Fitting a minibinder to a YgiT-type zinc finger protein

A surface that mixes oily and charged groups poses a chemical problem: a binder must cover the hydrophobic parts while leaving the polar ones either water or a partner. The target here, a YgiT-type zinc finger domain-containing protein from Paenibacillaceae, presents such a surface across a helix and the neighbouring strands and loops. All structures and outcomes below are model predictions, untested by experiment.

Target sequence: MTMVAEKIRCRCGTLMDTIEKDVSWIGSDGSRYVIRKVPMYSCSNHGCSEEYTSSNVQINVSILADEMRNGNLSKSTDYEERF

Starting binder, 94 residues: SPARTFRRLRRRYRDDPELARLARRLTRAARRTDSRKAVRIAADLVAGVLRAPGSDVLRDRGYAGPFSRSPRMFRMFVRDLLAELIRELRRAAQ

A model of the two together, with the target as the first chain:
């Protein structure tokens, strides 16, 4: 179950916004991987750049990344495809 | 190996009662499941935690979280990660 409503307070004191952001990286195989529209938290305070990915989302991203590396999913995949 | 990784986790947080308990529960949940994929994913994420900040393991798995700038947020991430991994491993055992 995804818990979207939980509020996270940044170390600067501001409540973090919920956003969707693309996550990309270069794998150890040299390939570029992209997971699109990953739900995250972002601080709205100007001058603060804190981002936070919840643990359940990170687990889901890790599952997707494994399937993408194994060739079972495209190297560019929407987070919502499986979650 | 996953067993060695979970042992390192227990050692790393032995002085933090909450995280130590979660590390022991994680170890037990991993031993009870037949899902090698679930255990491998759990071990990979834990290995990244043990090498933070700047761990390439988490980056290879698509992690984009704030590692080194907020120790409180990192501890919160670790606590929540261990709890979620325990739940995932228990589901995989059914």
């Amino acid at each position: 179950m995804t818990m979207v409503a939980e509020k996270i307070r940044c170390r600067c004191g501001t409540l973090m916004d919920t956003i969707e952001k693309d996550v990309s990286w270069i794998g150890s195989d040299g390939s570029r991987y992209v997971i699109r529209k990953v739900p995250m938290y972002s601080c709205s305070n100007h001058g603060c750049s804190e981002e936070y990915t919840s643990s359940n989302v990170q687990i889901n991203v890790s599952i997707l990344a494994d399937e993408m590396r194994n060739g079972n999913l495209s190297k560019s995949t929407d987070y919502e495809e499986r979650f | 190996s996953p067993a060695r990784t979970f042992r390192r986790l227990r050692r790393r947080y032995r002085d933090d009662p909450e995280l130590a308990r979660l590390a022991r529960r994680l170890t037990r949940a991993a031993r009870r499941t037949d899902s090698r994929k679930a255990v491998r994913i759990a071990a990979d994420l834990v290995a990244g935690v043990l090498r933070a900040p700047g761990s390439d393991v988490l980056r290879d798995r698509g992690y984009a979280g704030p590692f080194s700038r907020s120790p409180r947020m990192f501890r919160m991430f670790v606590r929540d990660l261990l709890a979620e991994l325990i739940r995932e491993l228990r589901r995989a055992a059914q």

Each trial makes one or more swaps in the parent, meaning the best design so far, and is judged against it. Swapped residues always belong to the binder.

Trial 1 makes Y63→I in the binder's second strand, where the tyrosine has no lasting hold on the target. The predicted affinity is essentially unaltered, and the parent stays. The isoleucine lies against target V23 and V61, but this added hydrophobic contact brings no evident benefit.

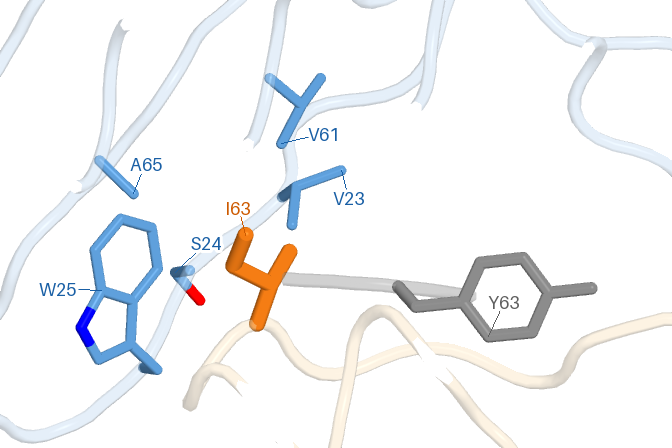
Y63→I near target V23, W25 and V61, with the old binder overlaid on the new pose, the old side chain gray, the new one orange and target residues blue. Dashes in these pictures mark polar contacts in a single prediction; the text follows the consensus of the predictions, so the two can differ.

Trial 2 makes K37→R in the third helix, where the lysine forms a salt bridge with target E67. Given this swap, the model expects improved binding, and R37 is carried forward. The arginine pairs with both target D66 and E67, probably because its broad guanidinium group can span neighbouring carboxylates.

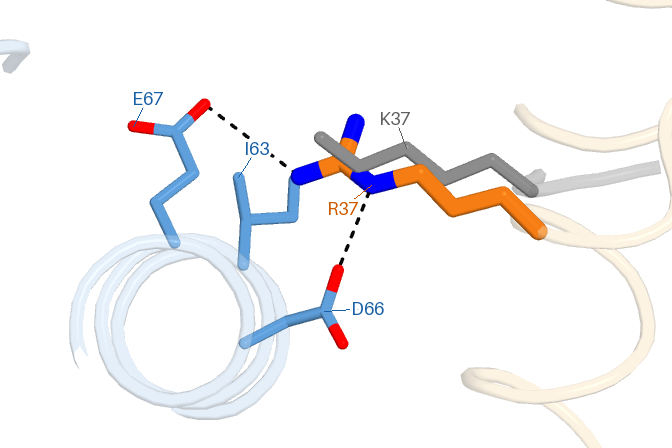
K37→R beside target I63, D66 and E67.

Trial 3 makes M76→I in the fourth helix, where the methionine rests against target Y52. The variant is predicted to bind less strongly and is set aside. The model cannot place it reliably, so its contacts are unknown. A shorter, β-branched side chain may fail to reach the ring as flexible methionine does.

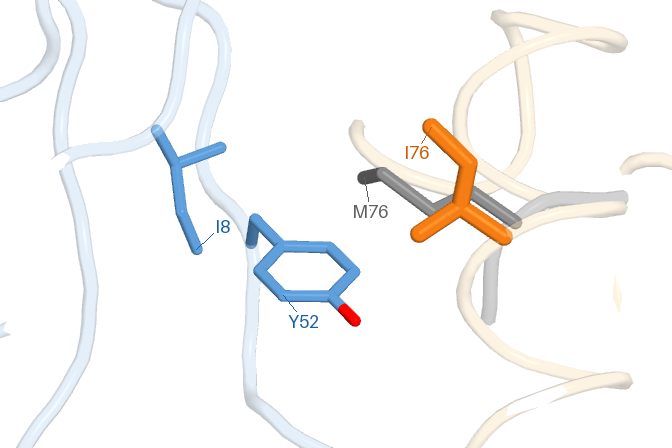
M76→I beside target I8 and Y52.

Trial 4 combines Y63→I with E84→N. In the parent, the tyrosine grazes target V23 and Q58, while the glutamate, in the fourth helix, leans on target I59. Predicted affinity improves, and both swaps are kept. Binder I63 meets target V23, T53 and V61, and N84 hydrogen-bonds to target S55. Since Y63→I alone makes little difference in trial 1, the new hydrogen bond is a plausible contributor, but E84→N is never tried alone and the gain belongs to the pair.

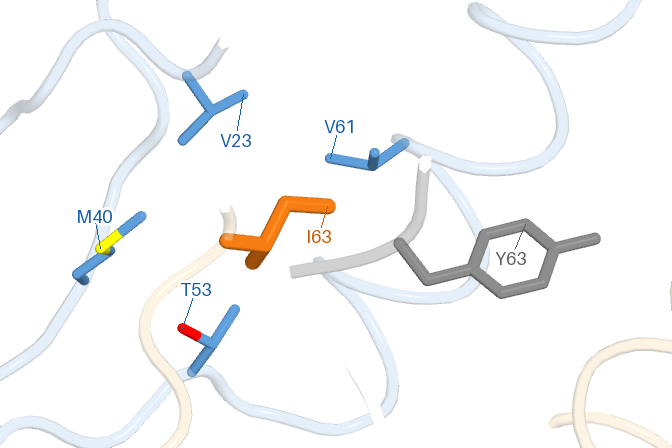
Y63→I near target V23, M40, T53 and V61, with the old binder overlaid on the new pose.

Trial 5 combines I41→T with L81→I. From the third helix, I41 touches target I63 and D66. From the fourth, L81 sits against target S55 and I59 and has a backbone hydrogen bond to S55. Given these swaps, the model expects greatly diminished binding, and neither is kept. No dependable complex emerges. Threonine may weaken one hydrophobic contact while isoleucine's branching distorts another, but their effects cannot be separated.

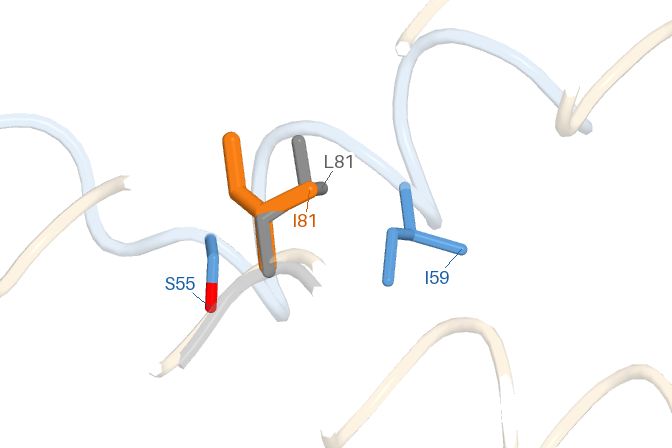
L81→I near target S55 and I59, with the variant overlaid on the parent's pose.

Trial 6 makes N84→W, replacing the asparagine that hydrogen-bonds to target S55. The variant is predicted to bind far less strongly, so N84 stays. Its position on the target is uncertain. Glutamate and asparagine both fit here, which suggests that the bulky indole ring is more than the space can hold.

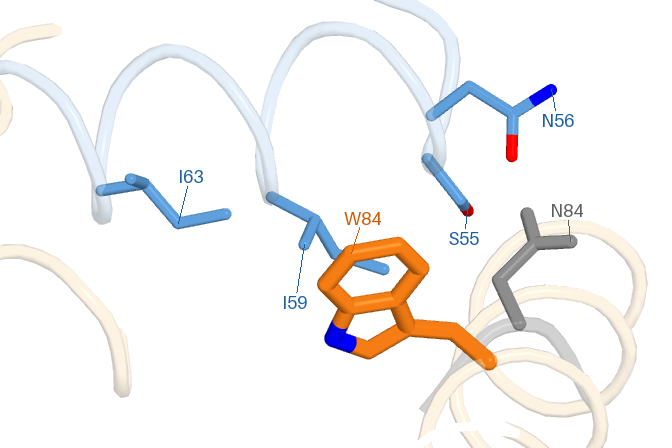
N84→W among target S55, N56, I59 and I63.

Trial 7 makes L81→N, changing only the leucine that covers target S55 and I59. Predicted affinity is severely compromised, and the parent stands. Again the model finds no convincing placement. Asparagine probably brings its polar amide too close to the backbone and lacks the reach to fill the space over these residues.

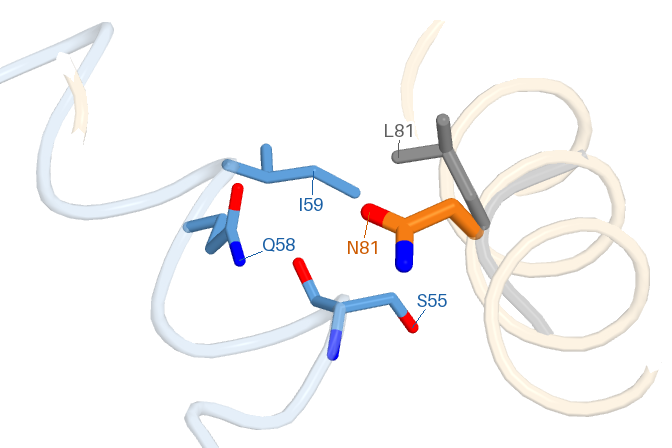
L81→N near target S55, Q58 and I59, with the variant overlaid on the parent's pose.

Trial 8 makes R37→N. The arginine forms salt bridges with target D66 and E67 and hydrogen-bonds to the backbone of target I63. Given this swap, the model expects diminished binding, so R37 remains. Asparagine manages only a hydrogen bond to target D66. Together with trial 2, this suggests that the acidic patch rewards both length and a broadly spread positive charge.

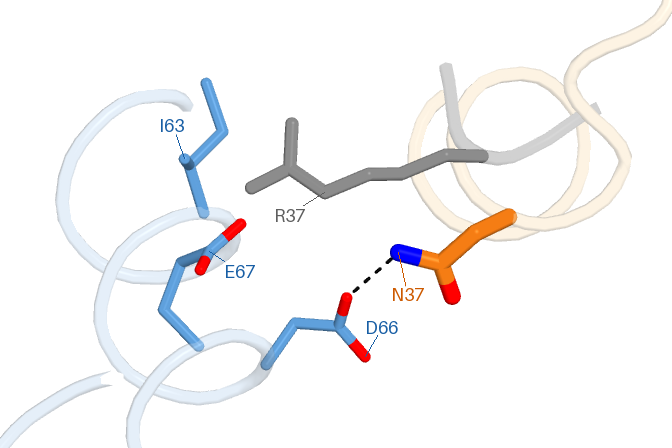
R37→N beside target I63, D66 and E67.

Trial 9 makes G65→L in the second strand, where the glycine only brushes target E51 and T53. The variant is predicted to bind more strongly and becomes the parent. Leucine settles among target V23, T53, Q58 and V61, apparently filling a largely nonpolar hollow that glycine leaves empty. Other contacts shift too: binder L58 reaches target V61 and binder R61 engages target S62 and D66, while binder D80 loses its backbone hydrogen bond to target S55.

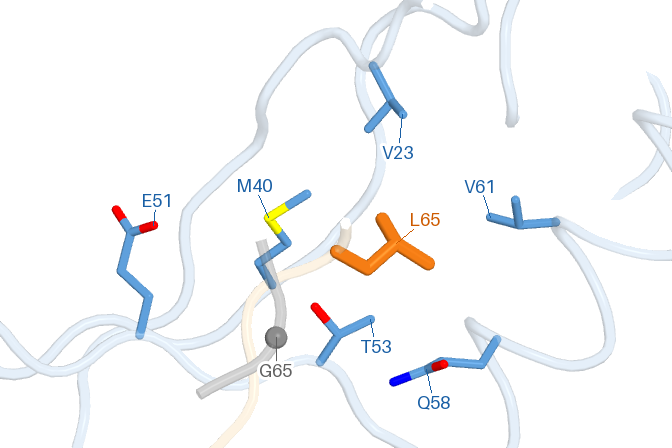
G65→L among target V23, T53, Q58 and V61.

Trial 10 makes L65→S, replacing the leucine that lies among target V23, T53, Q58 and V61. Predicted affinity is compromised, and L65 stays. Serine merely skims target E51, and binder R61 loses its bonds to target S62 and D66. A small polar side chain seems to leave the hollow vacant, much as glycine does.

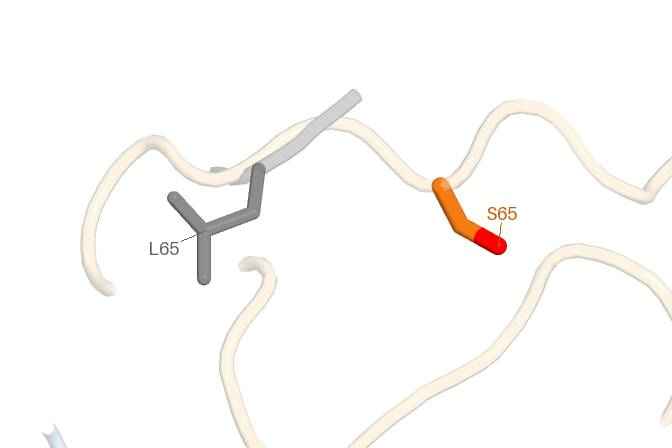
L65→S, with the old binder overlaid on the new pose and no target residue near enough to draw.

Trial 11 makes P66→Q, next along the strand. The proline touches target M40, E51 and Y52, and its backbone hydrogen-bonds to that of target T53. Given this swap, the model expects diminished binding, so the proline is retained. Glutamine keeps a backbone hydrogen bond to target T53 but loses the packing. The ring probably supplies a compact nonpolar surface and holds the backbone in a shape suited to pairing.

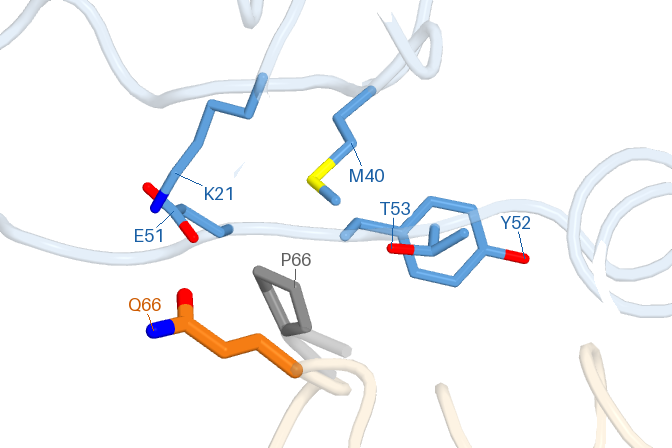
P66→Q near target M40, E51, Y52 and T53.

Trial 12 makes F67→I in the following loop, where the phenylalanine has only glancing contact with target E50, E51 and Y52. The variant is predicted to bind more strongly and takes over as parent. Isoleucine rests on target Y52, and backbone hydrogen bonds appear between binder L65 and target Q58 and between binder D80 and target S55. The smaller side chain may let the surrounding interface seat more closely.

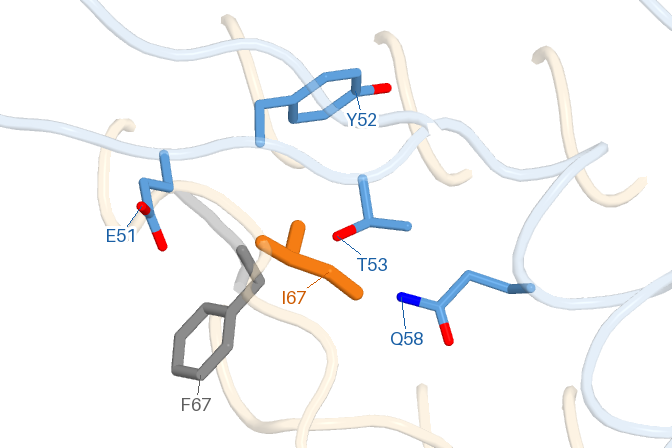
F67→I near target E51, Y52, T53 and Q58.

Trial 13 makes R61→G in a loop, where the arginine forms a salt bridge with target D66. Predicted affinity is about unaltered, and the parent stays. Glycine lightly touches target W25 and I26. The lost bridge seems dispensable, perhaps because binder R37 and R40 already offer that aspartate positive partners.

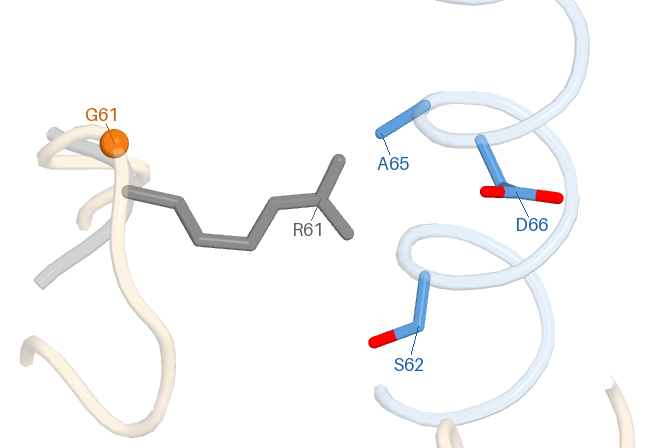
R61→G near target S62, A65 and D66.

Trial 14 makes L65→K. The leucine contacts target V23, T53, Q58 and V61, now with a backbone hydrogen bond to Q58 as well. Given this swap, the model expects diminished binding, and leucine is kept. Lysine finds no stable partner, and binder I63 and P66 lose some packing. Size alone appears insufficient here, probably because burying a charge beside valines is costly.

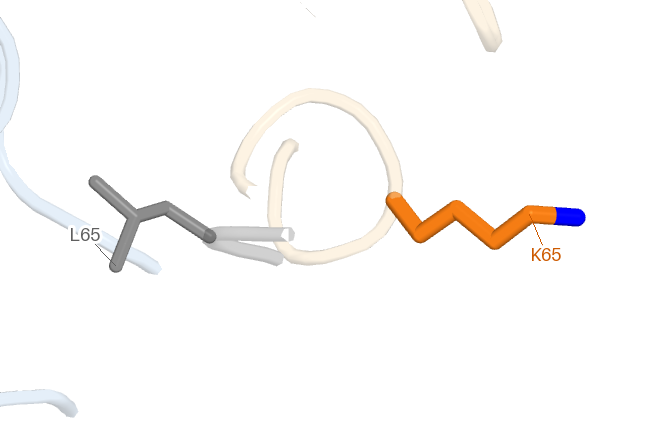
L65→K, with the old binder overlaid on the new pose and no target residue near enough to draw.

Trial 15 makes D15→R in a loop that has no persistent contact with the target. The variant is predicted to bind about as strongly and is not adopted. Arginine also stays clear of the target, which probably explains why even a charge reversal matters so little.

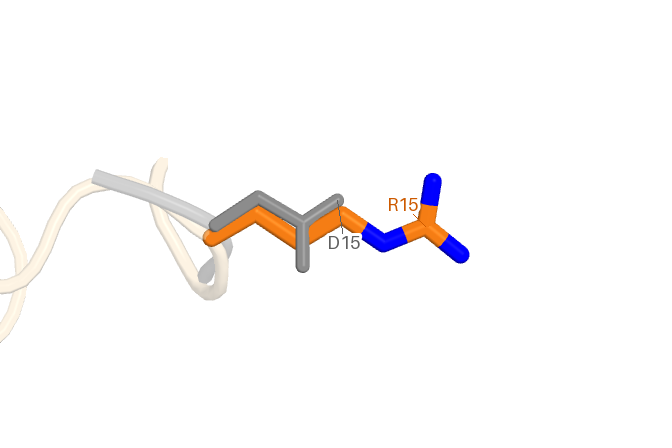
D15→R, with no target residue near enough to draw.

Trial 16 makes I63→N, where the binder's isoleucine now lies against target W25 and V61. Predicted affinity is roughly unaltered, and isoleucine stays. Asparagine keeps the contact with target W25 but gives up V61, while contacts elsewhere are both gained and lost. As in trial 1, the position seems tolerant of quite different side chains.

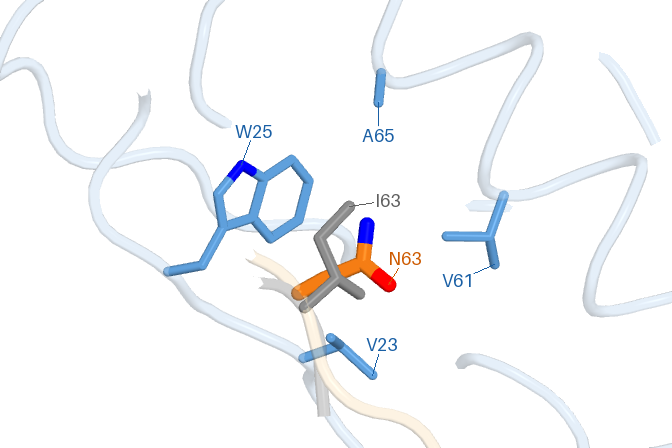
I63→N near target V23, W25, V61 and A65.

Trial 17 makes D60→V in the first strand, where the aspartate has no regular target partner. Given this swap, the model expects improved binding, and V60 is carried forward. Valine only grazes target S62. Binder L45 and L58 gain contact with target Q58, but binder R61, L65 and I67 lose their links to target D66, Q58 and Y52 respectively, in L65's case just the hydrogen bond. These contacts do not clearly explain the gain, although removing a negative charge near an acidic surface may help.

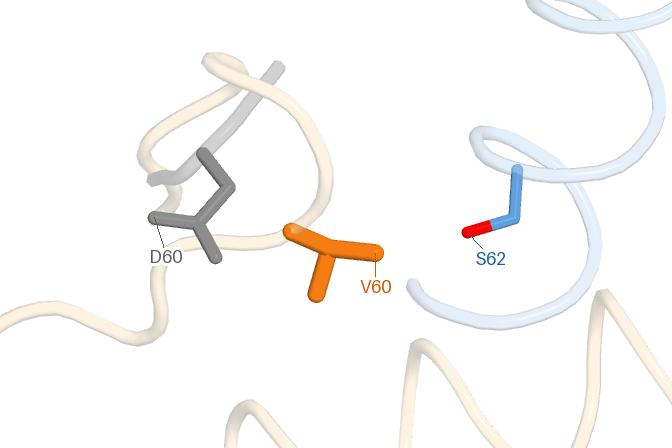
D60→V near target S62, with the old binder overlaid on the new pose.

Trial 18 makes L81→Q, where the leucine still covers target S55 and I59 and has its backbone hydrogen bond to S55. The variant is predicted to bind about as strongly, so the parent stands. Glutamine preserves these contacts and adds a hydrogen bond to target S55. Set against asparagine in trial 7, its extra methylene may provide the reach for packing, so fit seems to matter more here than strict hydrophobicity.

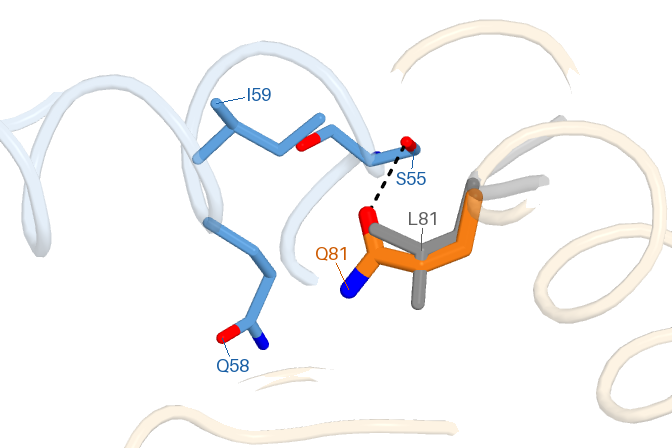
L81→Q beside target S55, Q58 and I59.

The best design overall is the one from trial 17, carrying K37→R, D60→V, Y63→I, G65→L, F67→I and E84→N. It is predicted to bind far better than the starting binder, and its interface is modelled with confidence.

Final binder: SPARTFRRLRRRYRDDPELARLARRLTRAARRTDSRRAVRIAADLVAGVLRAPGSDVLRVRGIALPISRSPRMFRMFVRDLLANLIRELRRAAQ

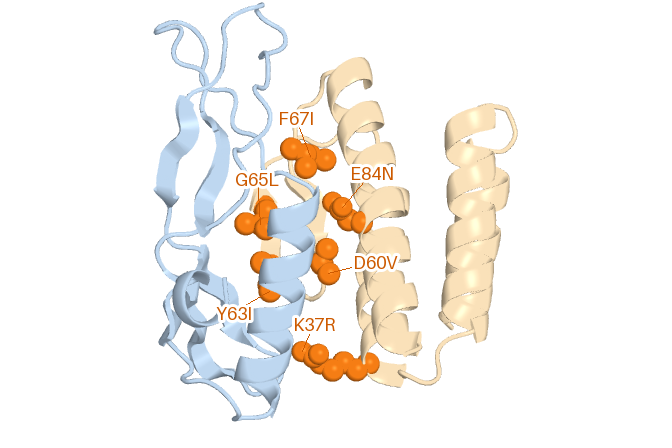
The whole final complex, with the target pale blue, the binder pale orange and the side chains that differ from the start shown as orange spheres.

Against this target, the predictions favor a binder strand with a hydrophobic leucine at 65, facing target V23, T53, Q58 and V61, followed by a proline at 66 that pairs with the backbone of target T53. They favor arginine at binder position 37 to span target D66 and E67. Around target S55 and I59, they favor leucine or glutamine at binder position 81 and probably a small hydrogen-bonding residue such as asparagine at 84. Near target Y52, methionine is preferred to isoleucine at binder position 76, and isoleucine to phenylalanine at 67. Valine is preferred to aspartate at 60, for less clear reasons.

On the binder, the predictions argue against a tiny or charged side chain at 65, glutamine at 66, a short amide at 37 or 81, a bulky ring at 84, and the combination of threonine at 41 with isoleucine at 81. Positions 15, 61 and 63 tolerate the swaps tried, so the predictions favor spending design effort first on the fit at 65, 66, 81 and 84 and on the charge at 37.